Replacements in a minibinder against 4-carboxymuconolactone decarboxylase

Target, a bacterial 4-carboxymuconolactone decarboxylase: MTLRRRALTLAALSLALPLATGAARAQDRLPTIPPQDYTPEQRQAAEAFAQARGKPPFGPFEPLMYSPEVMTLARSMGDYLRFKPKIGTTLSELVILMTARRWTQDYEWYVHAPIAEKAGISAEIIAAIRDGRRPAKMSDDETLVYDFTAELQDTRRVSDATFARAEARFGKPGVVDLAAISGYYTFLAMELNAARYPIPADGKPLPRMPE

Starting binder, 75 residues: DEELIQFFADNPEYKVRLIEALDISPDEFKDEMREVAKEAEAEGNDPSKKVIDFLQNPEESLDEFKDVVEYMQQP

The two are predicted to dock like this:
Amino acid sequence: MTLRRRALTLAALSLALPLATGAARAQDRLPTIPPQDYTPEQRQAAEAFAQARGKPPFGPFEPLMYSPEVMTLARSMGDYLRFKPKIGTTLSELVILMTARRWTQDYEWYVHAPIAEKAGISAEIIAAIRDGRRPAKMSDDETLVYDFTAELQDTRRVSDATFARAEARFGKPGVVDLAAISGYYTFLAMELNAARYPIPADGKPLPRMPE
Amino acid sequence: DEELIQFFADNPEYKVRLIEALDISPDEFKDEMREVAKEAEAEGNDPSKKVIDFLQNPEESLDEFKDVVEYMQQP
């Protein structure tokens, strides 16, 4: 009389739950935190953000709210680099677009392409950058900012000749700001790409580039 | 306009007043920007002539002020 009753009735475990479609879960890894779910630290950070920007956290600051101290520091750095850069706001938009292209950051491109065009960056320049090409016609300042940014981001160094031109045109403070805009928008692009932050439904993704 | 952006970046209290007034009405915007002009001149912070002209002529400048707010509210 040996134990034929160890034949397990485990067949019921094969009735797994219906597979959820991945579409909703594949969107955003760091979803916007509802204000009613804020910790005290997050609430304080969101209030300070609204004082500085005039509305609740938006764009990259939404996923950054999971680390409210990082969000606050990023907002403060952005306030300077967006509003008071030594290279001016128009040339800063050129750096921003080049950075968004390099990281294939669809949201930052969606936001900044219209801003850059309104600021005076030509449609031909914007289209060239979108497509991963050097623009054919640029002003002297646009050429300088483009070359500095491309060298810095593509080679991780800046040649003596390009550095000297940038220093002569913008001074040492402007060279620091020029590099800082590249670094700041790289940081935002890394955060947004890691989070899979969506673009608005009417947005057109950047062309994908060979890796 | 870059000068206007820099003025409101340097004066966060005036920036908040601009945004709030625009949310209320065009008439509130006009009245508030004229008050900002008076306060800015009284403080001895000499805003540029262009900035003062924008603040004192808000009917002619509404689109410029809306553009500044929109710009400052992008990442």

The site on the target included a stretch from Gln51 to Phe61, a helical patch formed by Arg82, Phe83 and Lys84, and nearby Thr89. Val111, His112, Ile115, Lys118, Tyr184 and Tyr185 lined it from other helices. The binder met this surface with helices 1, 2 and 5 and its C-terminal tail. All structures and outcomes here came from computation, and no affinity was measured.

The first variant carried Y71Q in helix 5. Binder Tyr71 had rested against target Arg82, Phe83, Thr89 and Ile115, with hydrogen bonding to Arg82. The predicted effect was strongly negative. The variant could not be placed reliably on the target, which suggested that glutamine was a poor substitute for the ring's broad packing surface.

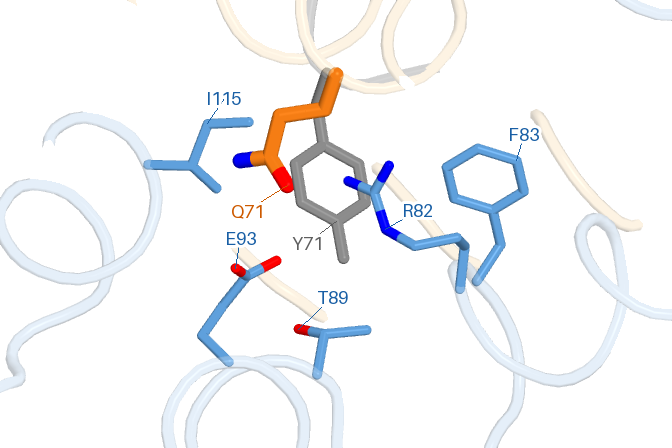
Y71Q, with the old side chain in gray, the new one in orange, and target Arg82, Phe83, Thr89 and Ile115 in blue. These views use one predicted model apiece and draw its polar contacts as dashes; the discussion ignores those that don't recur across predictions.

Q6M changed a helix 1 glutamine that only grazed target Phe83 and Lys84. It was computed to be favorable and was kept. Met6 was just as peripheral, but binder Glu2 gained hydrogen bonds to target Thr89 and binder Lys15 met target Arg53, while binder Gln74 lost its backbone bond to Arg53. The benefit may have been indirect, perhaps through methionine's good fit to a helix.

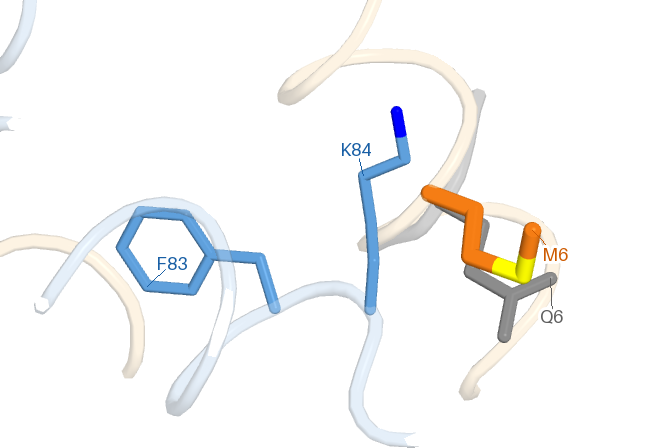
Q6M beside target Phe83 and Lys84.

E2Q and P75E came together. In helix 1, Glu2 had touched and hydrogen-bonded to target Thr89. Terminal Pro75 had lain against target Phe58, Pro60 and Val111, its backbone bonding to Arg82, His112 and Tyr185. The pair was predicted to stabilize the complex, and both joined Met6 in the best design so far. Gln2 touched target Gly88 and Thr89 and kept the bond to the Thr89 backbone. Glu75 formed salt bridges with target Arg53 and Arg82, hydrogen-bonded to Tyr184 and contacted Pro60 and Phe61. An acid near these arginines was a plausible source of the gain, though this variant did not separate the replacements.

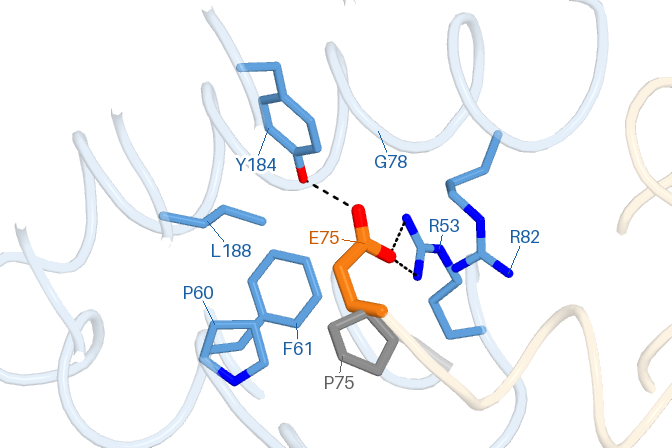
P75E among target Arg53, Pro60, Phe61, Arg82 and Tyr184.

M6L was then combined with Y71Q. Met6 by now leaned on target Lys84, and Tyr71 still sat among target Arg82, Phe83, Thr89 and Ile115. Against the best design so far, the combination was computed to be highly unfavorable. Leu6 made only marginal contact, and Gln71 retained just a backbone hydrogen bond to Arg82. Given the result of Y71Q alone, the missing ring was the likelier cause.

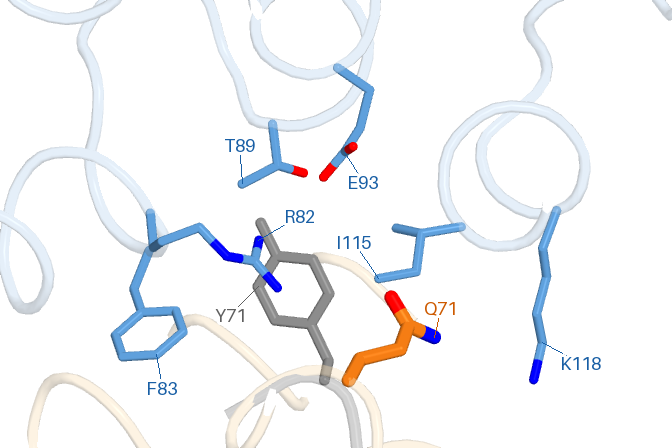
Y71Q with target Arg82, Phe83, Thr89, Ile115 and Lys118.

M6R and Y71V replaced the same methionine beside target Lys84 and the same tyrosine beside target Arg82 and Phe83. This variant was predicted to destabilize the complex severely, and no dependable binding arrangement emerged. Valine is hydrophobic but probably too short to cover the tyrosine's patch. Arginine near Lys84 might also have added charge repulsion.

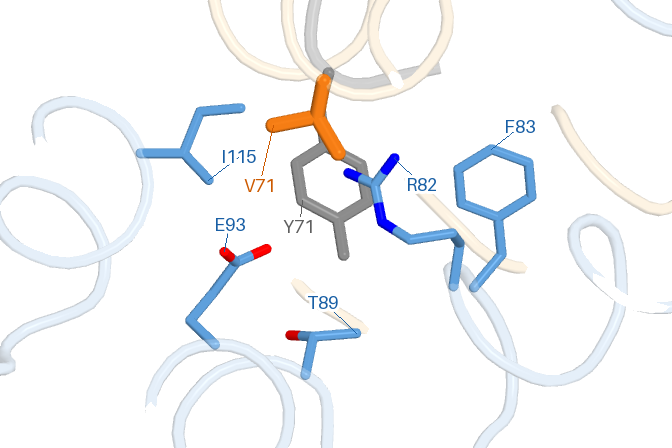
Y71V with target Arg82, Phe83, Thr89 and Ile115.

In the tail, Q74K replaced a glutamine that lay against target Val111 and Ile115 and bonded through its backbone to Arg82. The predicted effect was negative. Lys74 preserved those contacts, but binder Gln2 lost its bond to target Thr89, and binder Glu75 lost its packing against target Tyr184 while gaining a bond to Tyr185. A charge may have been costly beside the nonpolar valine and isoleucine.

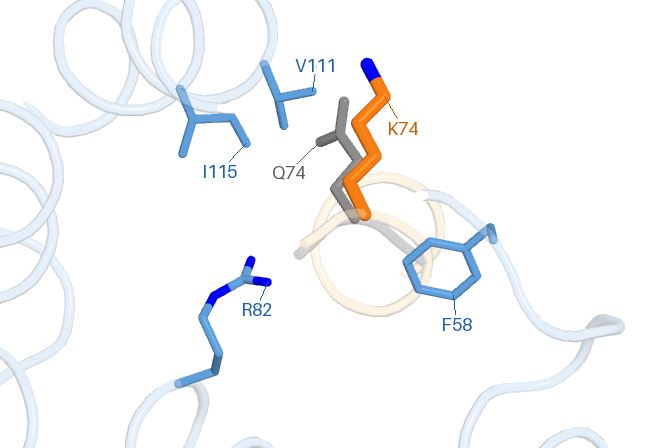
Q74K near target Phe58, Arg82, Val111 and Ile115.

D10T and K15T altered helices 1 and 2, where Asp10 had formed a salt bridge with target Lys84 and Lys15 had hydrogen-bonded to the backbone of target Ala52. Together they were computed to be unfavorable. Thr10 scarcely reached Lys84, Thr15 had no lasting contact, and binder Gln2 came away from target Thr89. The short, neutral threonines apparently could not replace either interaction, although their shares of the cost were unresolved.

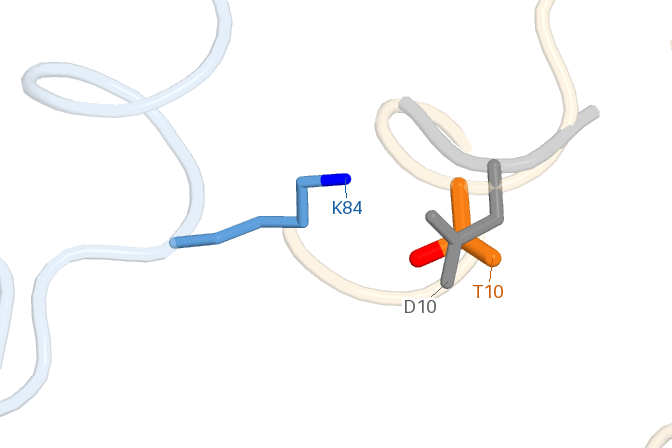
D10T beside target Lys84.

M72L exchanged the helix 5 methionine that rested on target Phe83 for another hydrophobic residue. It had a large negative predicted effect. Leu72 still touched Phe83, but binder Gln2 and Gln73 lost their hydrogen bonds to the backbones of target Thr89 and Arg53, respectively. Branched leucine may have fitted against the ring only by disturbing the surrounding interface.

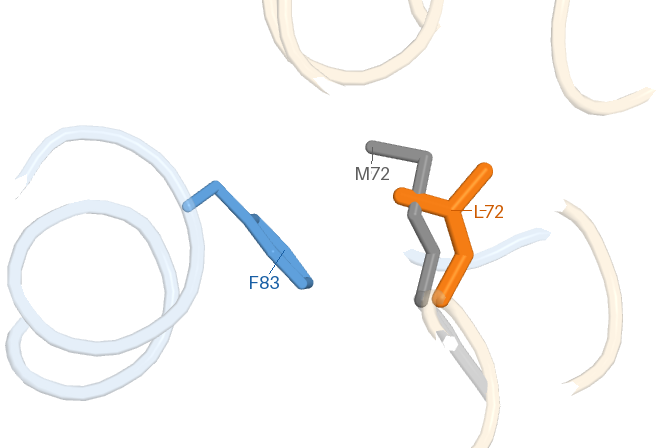
M72L beside target Phe83.

V16N changed a helix 2 valine that only brushed target Gln51. The predicted effect was positive, and Asn16 was carried forward with Gln2, Met6 and Glu75. The asparagine hydrogen-bonded to the Gln51 backbone. Binder Lys15 also gained a bond to the backbone of target Arg53, and binder Gln73 settled against target Phe58. An amide likely suited this accessible stretch of backbone because it could form a bond that valine's side chain could not.

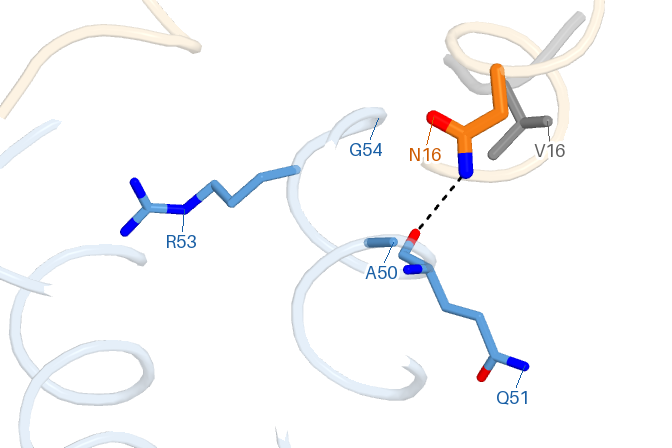
V16N near target Ala50, Gln51, Arg53 and Gly54.

Earlier in helix 2, P12M replaced a proline in light contact with target Gln51 and Ala52. It was predicted to destabilize the complex greatly. Met12 found no consistent partner, and the binder shifted. Its Tyr14 and Arg17 met the target's Ala52 to Gly54 stretch, while its Gln2 left target Thr89 and its Ile5 and Ala9 left target Phe83. The rigid proline may have set the local shape that let helices 1 and 2 engage together.

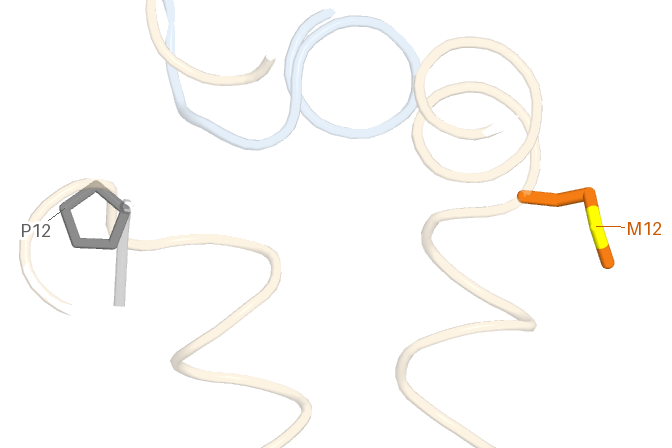
P12M, with the old binder superimposed on the new pose and no target residue near enough to draw.

M72Q put a polar side chain in place of the methionine on target Phe83. The replacement was computed to be unfavorable. Gln72 kept that contact and added a backbone hydrogen bond to target Arg53, while binder Lys15 lost its own bond to Arg53. The penalty was milder than leucine's, though measured against a different computed design, hinting that both an unbranched shape and nonpolar character mattered here.

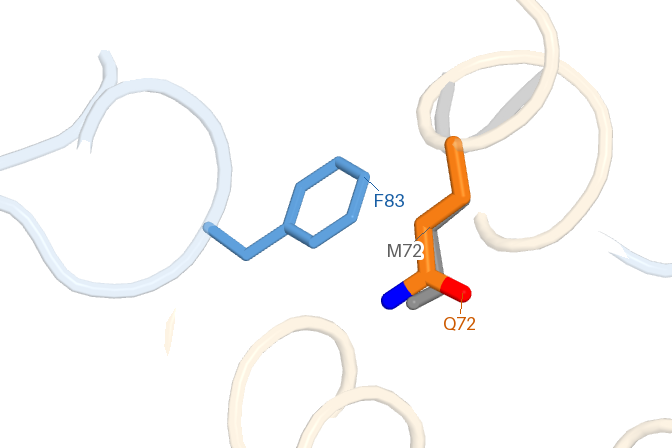
M72Q beside target Phe83.

I19F and D67P were made together. Ile19 in helix 2 had skimmed target Gly54, and Asp67 in helix 5 had formed a salt bridge with target Lys118. Their predicted effect was strongly negative. Phe19 reached target Arg53 and Gly54, but Pro67 held no contact, and binder Lys15 and Asn16 lost their bonds to target Arg53 and Gln51. Proline removed the charge pair and may have distorted helix 5, while phenylalanine may have crowded helix 2. Either could have been responsible.

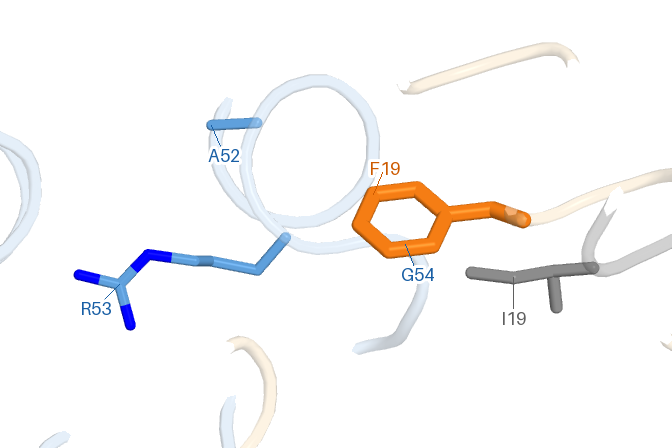
I19F near target Ala52, Arg53 and Gly54.

E75P restored the original terminal residue. At this stage Glu75 had a salt bridge to target Arg53, a hydrogen bond to Tyr184 and packing against Pro60, Phe61 and Tyr184. The reversal was computed to be very unfavorable. Pro75 kept the backbone bonds to target His112 and Tyr185 and touched Phe58, Pro60, Tyr107 and Val111, but the polar side-chain interactions were gone. This isolated position 75 and supported the inference that the glutamate's carboxylate was worth more than proline's packing.

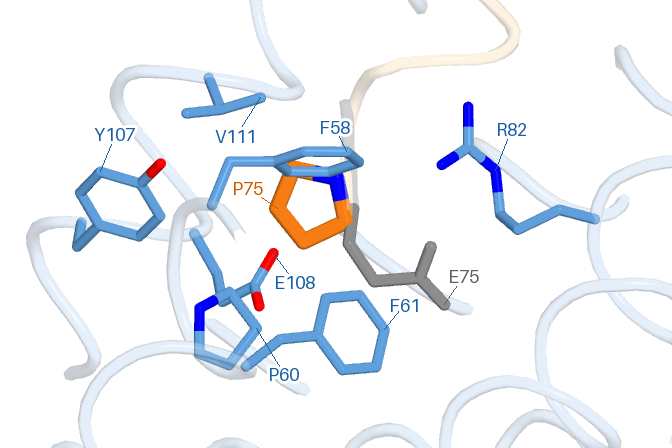
E75P among target Phe58, Pro60, Phe61, Arg82, Tyr107 and Val111.

In helix 1, Q2E and I5V replaced residues lying against target Thr89 and Phe83, respectively. The predicted effect was essentially neutral, and neither was adopted. Glu2 regained hydrogen bonds to Thr89 and Val5 still reached Phe83, while binder Lys15 lost its bond to target Arg53. Both positions seemed tolerant of conservative changes, unless opposing effects had cancelled.

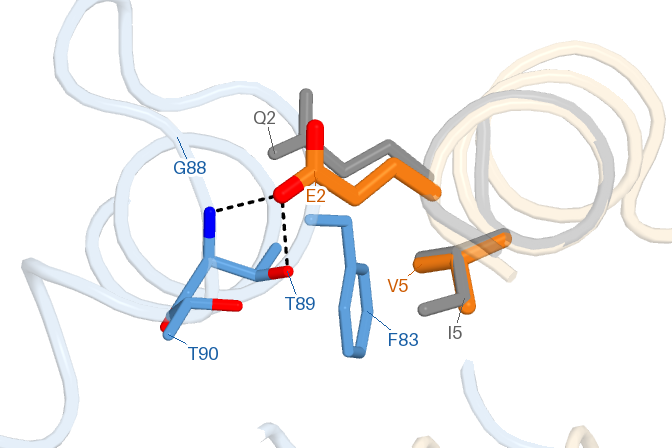
Q2E and I5V near target Phe83, Gly88, Thr89 and Thr90.

D10Q placed an amide where the helix 1 aspartate had paired with target Lys84. The variant was predicted to destabilize the complex substantially. Gln10 hardly contacted Lys84, and binder Lys15 again lost its bond to target Arg53. Both neutral residues tried at position 10 gave up the salt bridge, suggesting that the charge mattered. The contacts did not explain why this cost more than the double threonine replacement.

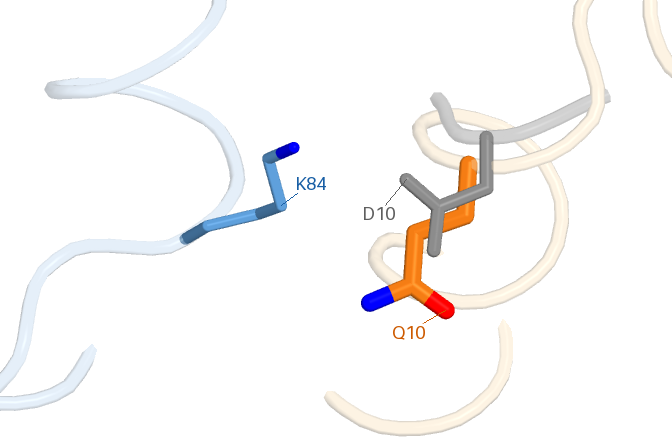
D10Q beside target Lys84.

Q74E introduced an acid at the tail glutamine that lay against target Val111 and Ile115. It was computed to be unfavorable. Glu74 kept that packing and the backbone bond to target Arg82, so the contacts offered no explanation. Since lysine had also fared worse, partly burying a charge of either sign was a possible cause.

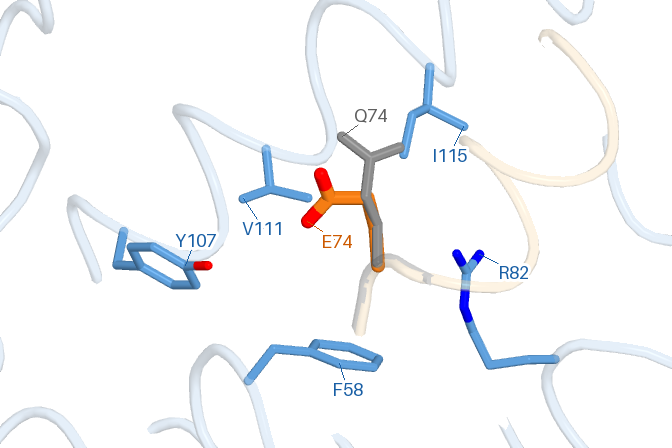
Q74E near target Phe58, Arg82, Tyr107, Val111 and Ile115.

Q74M and E75M changed both the glutamine on target Val111 and Ile115 and the glutamate that engaged target Arg53 and Tyr184. The predicted effect was large and negative. No trustworthy placement was obtained, leaving the new contacts unknown. Loss of the acidic side chain at position 75 was a likely contributor, as in E75P, but Met74 could not be judged separately.

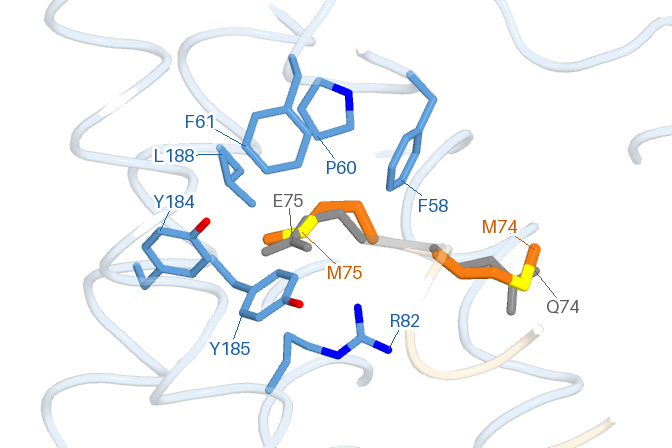
Q74M and E75M among target Phe58, Pro60, Phe61, Arg82, Tyr184 and Tyr185.

The best design overall was the one reached with V16N, carrying E2Q, Q6M, V16N and P75E. It was computed to be far more favorable than the starting binder, and its interface was predicted with confidence.

Final binder: DQELIMFFADNPEYKNRLIEALDISPDEFKDEMREVAKEAEAEGNDPSKKVIDFLQNPEESLDEFKDVVEYMQQE

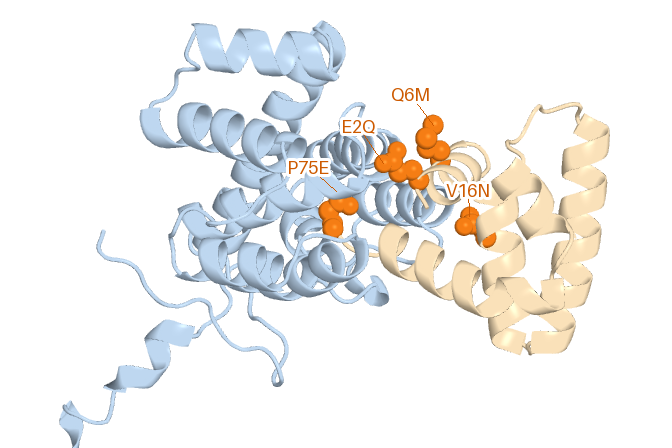
The final complex, with the target in pale blue, the binder in pale orange and the side chains that differ from the start as orange spheres.

The predictions favored a binder anchored by helix 5 and the tail. That meant tyrosine at 71 to span target Arg82, Phe83, Thr89 and Ile115, and flexible, nonpolar methionine at 72 against Phe83. It also meant neutral glutamine at 74 beside target Val111 and Ile115, and glutamate at 75 to engage target Arg53 and Tyr184. On helices 1 and 2, they favored aspartate at 10 opposite target Lys84, lysine at 15 and asparagine at 16 for hydrogen bonding to the target backbone from Gln51 to Arg53, and Met6 and Pro12 despite their sparse contacts. Binder Asp67 paired with target Lys118, though it, like Lys15, was never replaced alone. Positions 2 and 5 appeared more forgiving. The predictions argued against smaller nonaromatic residues at 71, leucine or glutamine at 72, either charge at 74, methionine at 12, and removal of the acids at 10 and 75.